Scientist: The target is a 2Fe-2S ferredoxin-type domain-containing protein from Pseudomonadota: MISIFATDRSGVEHAIEGDAARSLMRNLKDIGGLAIPAICGGSRSCGTCHVHVDPAWYAKLAAPSMEEVELIEDAPAYQAGASRLSCQIRLDETLSGIRVTLVASD

The starting design is a 65-residue minibinder: NYRIILKIYRIIRRMQIAITKFLEELYENDDDDDDEEILEKFRLLIKNMRRSIRKIYRLLRRLLR

Folding the sequences together gives this model.
Amino acid sequence: MISIFATDRSGVEHAIEGDAARSLMRNLKDIGGLAIPAICGGSRSCGTCHVHVDPAWYAKLAAPSMEEVELIEDAPAYQAGASRLSCQIRLDETLSGIRVTLVASD
Amino acid sequence: NYRIILKIYRIIRRMQIAITKFLEELYENDDDDDDEEILEKFRLLIKNMRRSIRKIYRLLRRLLR
């Protein structure tokens, strides 16, 4: 069991008891019930799973691939050091407590 | 510049994947009750594609300078 703290677009924080077998996006959308369009289904092709990761937690993540950065760097909400595609984040026990914020739909 | 051309190619490929995924979902989900949700997803898809096309235009300008 992995704890996830997600702030939605209205500023409300949700505590989600996550499943490490799923990506962060699937935990936010399917378990947490948060509004993530996920148009490409996690194929790293649409950017609709874009979140801001709290800086302390961002530092613990593996670096995003060049393809991920290219996809989101032009998004209005892009913030270096915080922006990730949640479909590209695999959870494990070291990430329990991760804090993220949903960004506005582009 | 070879790197600019590759970047344009990757943008086009990503747009193709997103369109294909949308069409697959549309084809599999033939329920009239979901029309507004489908239209909203389409609107977001188009919005993302417009941003991608503007980026391609900027990259082409750099390539042809």
């Amino acid at each position: 069991m992995i704890s996830i703290f997600a702030t939605d677009r209205s500023g409300v924080e949700h505590a989600i008891e996550g499943d490490a077998a799923r990506s962060l996006m699937r935990n936010l959308k399917d378990i947490g019930g948060l509004a993530i369009p996920a148009i490409c289904g996690g194929s790293r092709s649409c950017g609709t799973c874009h979140v801001h990761v709290d800086p302390a937690w961002y530092a613990k993540l593996a670096a995003p691939s060049m393809e991920e950065v290219e996809l989101i760097e032009d998004a209005p909400a892009y913030q270096a050091g915080a922006s990730r595609l949640s479909c590209q984040i695999r959870l494990d026990e070291t990430l329990s407590g991760i804090r993220v914020t949903l960004v506005a739909s582009d | 510049n070879y790197r600019i051309i590759l970047k344009i190619y990757r943008i086009i490929r990503r747009m193709q994947i997103a369109i294909t995924k949308f069409l697959e979902e549309l084809y599999e989900n033939d329920d009239d009750d979901d029309d507004e949700e489908i239209l909203e997803k389409f609107r977001l898809l188009i919005k993302n594609m417009r941003r991608s096309i503007r980026k391609i235009y900027r990259l082409l300008r750099r390539l042809l300078r």

What is the site like?

Colleague: On the target, a loop stretch carries Pro37, Ile39, Cys40, Ser45, Cys46 and Thr48. An acidic stretch carries Glu67, Glu70, Glu73 and Asp74 around Leu71, and Asp106 ends the chain. The binder has two helices, and initially the prediction cannot place it reliably. All structures and outcomes here are computed, and none is confirmed by experiment.

Scientist: Call the best design so far the template. What does R14F, in the first helix, do?

Colleague: The variant ranks lower. It trades a positive charge for an aromatic ring, but neither version has a dependable position on the target, so contacts cannot explain the drop.

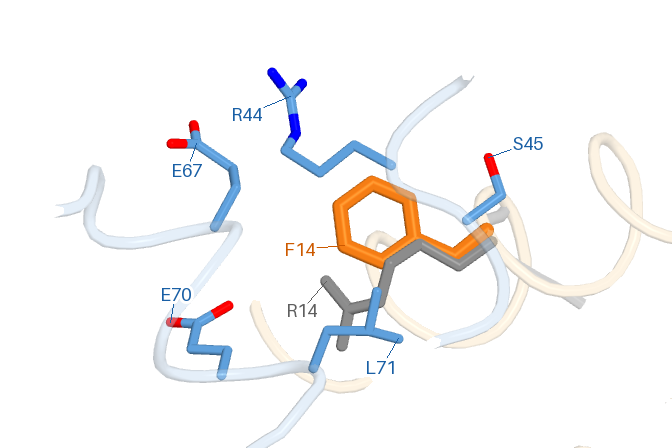
R14F, with the old side chain in gray, the new one in orange, and target Ser45, Glu67, Glu70 and Leu71 in blue. Throughout, dashed lines are the polar contacts of just the one model drawn; the text counts only contacts that most of the models share.

Scientist: And N48S, in the second helix?

Colleague: Predicted affinity is about the same. One small polar side chain replaces another, and the binder's placement stays uncertain. The starting design remains the template.

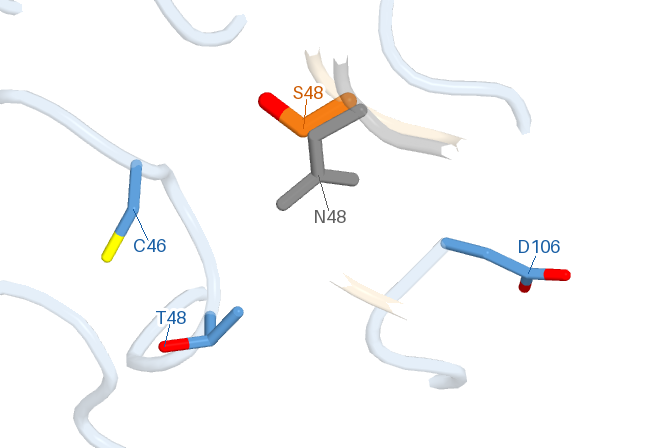
N48S with target Cys46, Thr48 and Asp106.

Scientist: What about N48I at the same position?

Colleague: The modelled interaction gets far stronger. The binder now takes a defined position, with its Ile48 against target Cys46. Since serine makes little difference here, a larger, nonpolar side chain probably helps seat the helix against that loop. This becomes the template.

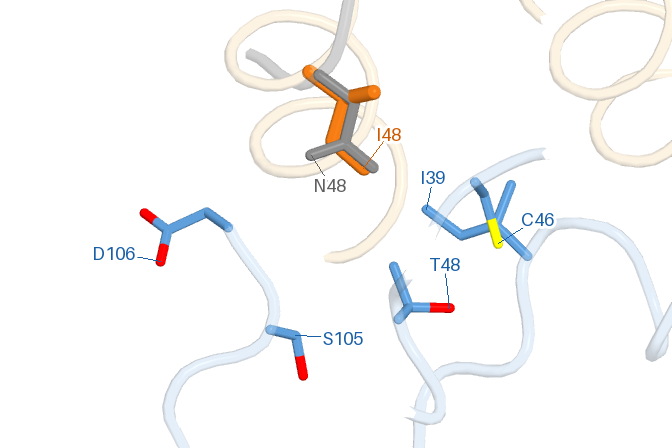
N48I with target Ile39, Cys46, Thr48 and Asp106.

Scientist: How does Q16I+S52H+K55S compare?

Colleague: It ranks lower. In the template's second helix, Lys55 forms salt bridges with target Glu73 and Asp74, whereas serine only grazes Asp74. Binder His52 brushes target Ser45 and Leu71, and position 16 makes no lasting contact either way. The lost charge pairing is the likeliest cause, though it is not isolated.

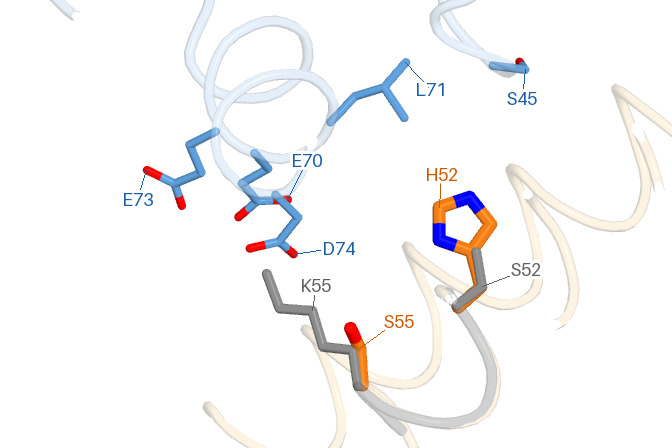
K55S and S52H with target Ser45, Leu71, Glu73 and Asp74.

Scientist: What happens with R14F+K47R+K55S?

Colleague: Predicted affinity is far lower, and the binder loses its reliable placement. All three original residues form salt bridges: Arg14 with target Glu70, Lys47 with target Asp106, and Lys55 with target Glu73 and Asp74. K47R preserves its charge, but removing the other two plausibly loosens the hold on the acidic stretch.

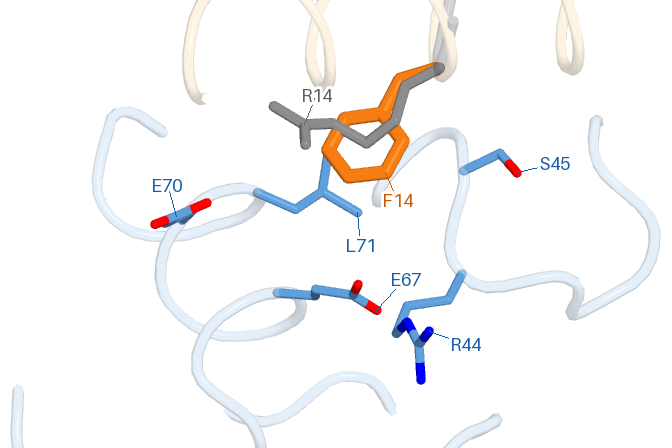
R14F with target Arg44, Ser45, Glu67, Glu70 and Leu71.

Scientist: And R14F+E28N+K55S?

Colleague: This ranks far lower too, again without a settled position. Binder Lys47 is intact, and Glu28 in the first helix has no regular target partner to lose. That points toward the shared pair, R14F and K55S, without separating their effects.

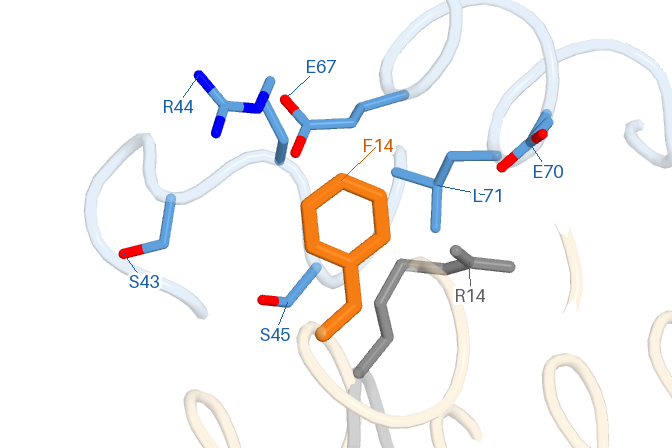
R14F with target Ser43, Ser45, Glu67, Glu70 and Leu71.

Scientist: What does R51N do in the second helix?

Colleague: The modelled interaction gets far weaker. Binder Arg51 lies against target Asp74 and hydrogen-bonds to the backbones of Asp74 and Asp106. Asparagine keeps none of this, presumably because it is too short to span the gap. Other contacts shift: binder Leu44 leaves target Ser105 and Asp106, and binder Lys41 moves from target Pro37 to Ile39.

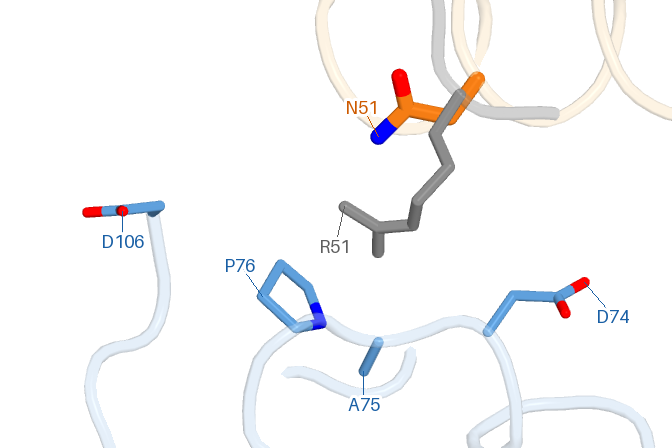
R51N with target Asp74, Ala75, Pro76 and Asp106.

Scientist: How does R14F alone fare, now that the template has Ile48?

Colleague: It ranks lower. Phenylalanine keeps arginine's contacts with target Ser45 and Leu71 and adds Glu67, but gives up the salt bridge to Glu70. Binder Lys55 gains a hydrogen bond to the Glu70 backbone, and binder Arg58 pairs with target Asp74, apparently without making up the loss.

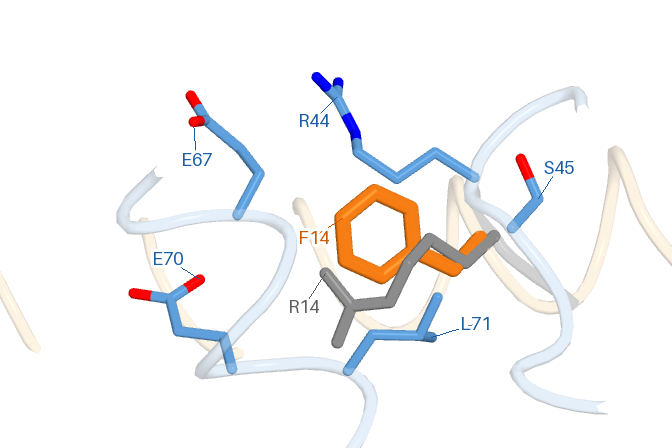
R14F with target Ser45, Glu67, Glu70 and Leu71.

Scientist: What about R14F+K47R+S52H?

Colleague: Predicted affinity is higher, and all three enter the template. Phe14 rests against target Glu67, Glu70 and Leu71. Arg47 hydrogen-bonds to the backbone of target Asp106, replacing lysine's salt bridge, and His52 lightly touches target Leu71. Binder Ile48 moves from target Cys46 to Asp106, while binder Ala18 picks up Cys46 and binder Arg51 reaches target Ala75. The combination seems to settle the helices differently, accommodating a ring that is unfavorable alone. No single substitution can take the credit.

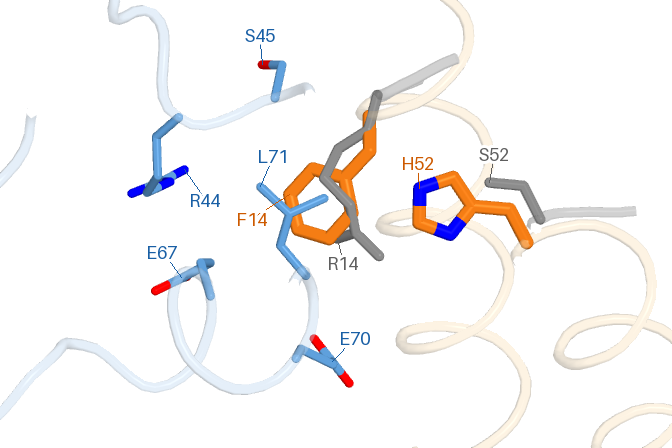
R14F and S52H with target Ser45, Glu67, Glu70 and Leu71.

Scientist: What comes of I19T, in the first helix?

Colleague: The ranking hardly moves, so the template keeps Ile19. Neither side chain engages the target consistently, which may be why a polar one is tolerated. Binder Phe22 gains contact with target Ile39, to no evident benefit.

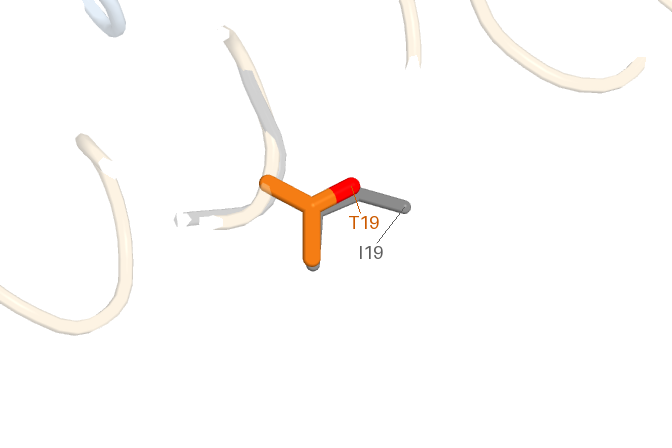
I19T, with no target residue near enough to draw.

Scientist: And M49H, in the second helix?

Colleague: The modelled interaction gets stronger, and His49 is carried forward. Neither methionine nor histidine holds a target contact, so the effect is probably indirect. Binder Ala18 gains target Ser45 and binder Phe22 gains target Ile39, while binder Lys41 leaves target Pro37. The Phe22 contact also appears with I19T, so it is unlikely to be the whole explanation.

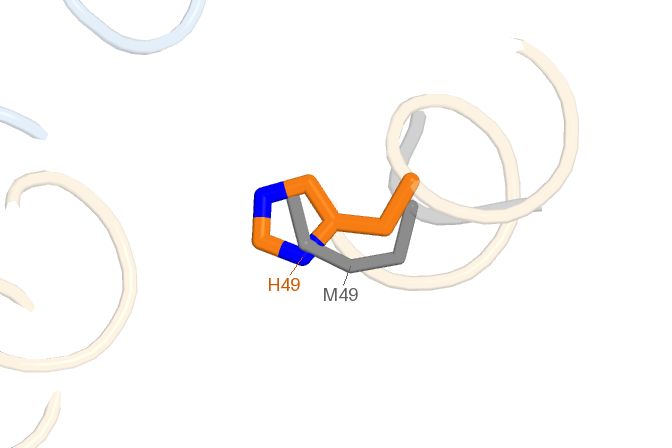
M49H, with no target residue close enough to show.

Scientist: How does K7H+F14Y+L45F do?

Colleague: Predicted affinity is far lower. His7 sits against target Glu70, which lysine only skims, and Tyr14 hydrogen-bonds to that glutamate. Binder Phe45 meets target Ile39, as leucine does. However, binder Ala18 loses target Cys46, and binder Lys41 loses Ile39. The bulkier side chains may disturb the fit along the target loop, but the blame cannot be divided among them.

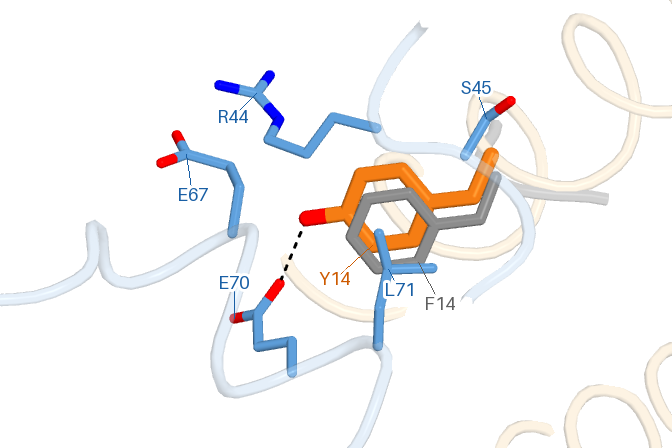
F14Y with target Ser45, Glu67, Glu70 and Leu71.

Scientist: What about Y9I, in the first helix?

Colleague: It ranks about level with the template and is not kept. Neither the aromatic ring nor the branched chain has a steady partner on the target, consistent with a position outside the interface.

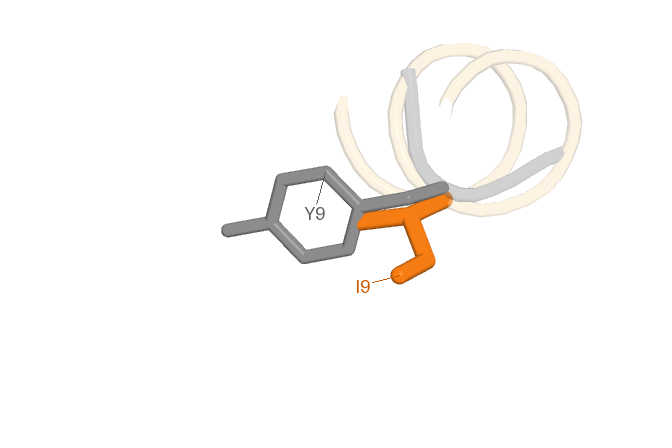
Y9I, with no target residue within drawing range.

Scientist: And I17V+K21E+R51M?

Colleague: The modelled interaction becomes much weaker. In the first helix, Val17 still touches target Ser45 and Glu21 still touches target Cys40. Met51 stays against target Asp74 but loses arginine's contact with Ala75 and its salt bridge to Asp106. That echoes R51N, although K21E also reverses a charge on a binder facing an acidic site and may contribute.

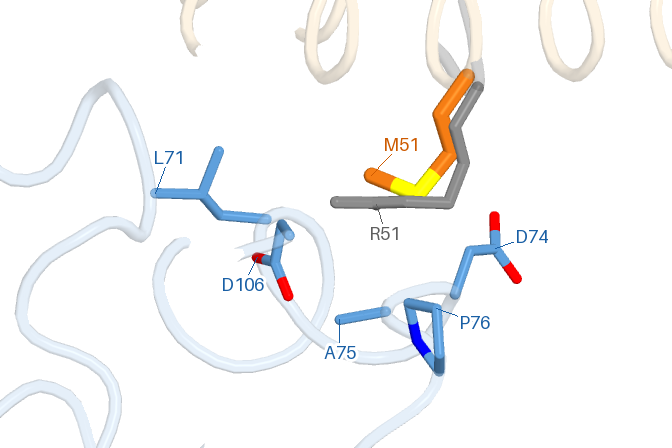
R51M with target Asp74, Ala75, Pro76 and Asp106.

Scientist: What does I11L+D32G+I38V give?

Colleague: It ranks higher and becomes the template. The substitutions lie in the first helix, the connecting loop and the second helix, respectively, and none contacts the target steadily before or after. Binder Lys41 regains target Pro37. Glycine might ease the turn, and it removes a negative charge, but the contacts leave this gain largely unexplained.

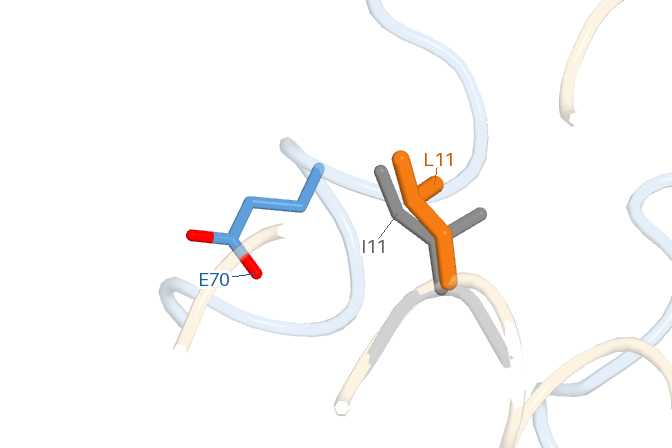
I11L with target Glu70.

Scientist: And E28N on its own?

Colleague: Predicted affinity is essentially unchanged, so Glu28 stays. Neither residue has a lasting target contact, and removing a negative charge is evidently not enough to help at this position.

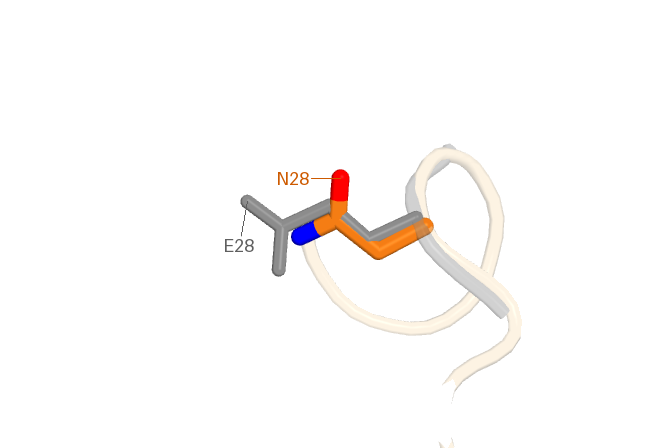
E28N, with no target residue near enough to appear.

Scientist: Which design is best overall?

Colleague: The one carrying I11L+R14F+D32G+I38V+K47R+N48I+M49H+S52H. It ranks far higher than the start, and its interface is predicted with confidence. Its sequence is: NYRIILKIYRLIRFMQIAITKFLEELYENDDGDDDEEVLEKFRLLIRIHRRHIRKIYRLLRRLLR

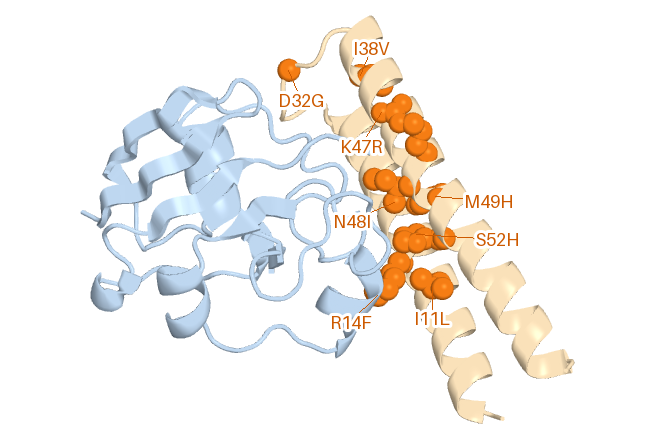
The final complex, with the target in pale blue, the binder in pale orange and side chains that differ from the start as orange spheres.

Scientist: So what does this target want from a binder?

Colleague: The predictions favor long, positive side chains facing the target's acids. Binder Arg10 pairs with target Glu70, Lys55 with target Glu73 and Asp74, and Arg51 with target Asp106, whose backbone also accepts a hydrogen bond from binder Arg47. Among these, the evidence is clearest for Arg51.

They also favor nonpolar packing, above all isoleucine instead of a small polar residue at binder position 48. Binder Ile17, Ala18, Phe22, Leu44 and Leu45, helped by Lys21 and Lys41, cover the target loop from Pro37 to Thr48. Phenylalanine at position 14 suits the area around target Leu71, but comes out ahead only alongside K47R and S52H.

The predictions argue against replacing Arg51, and against the combinations that remove the Lys55 charge or add bulk at both binder positions 14 and 45. Positions away from the interface are often neutral, though M49H suggests they can still improve the modelled fit.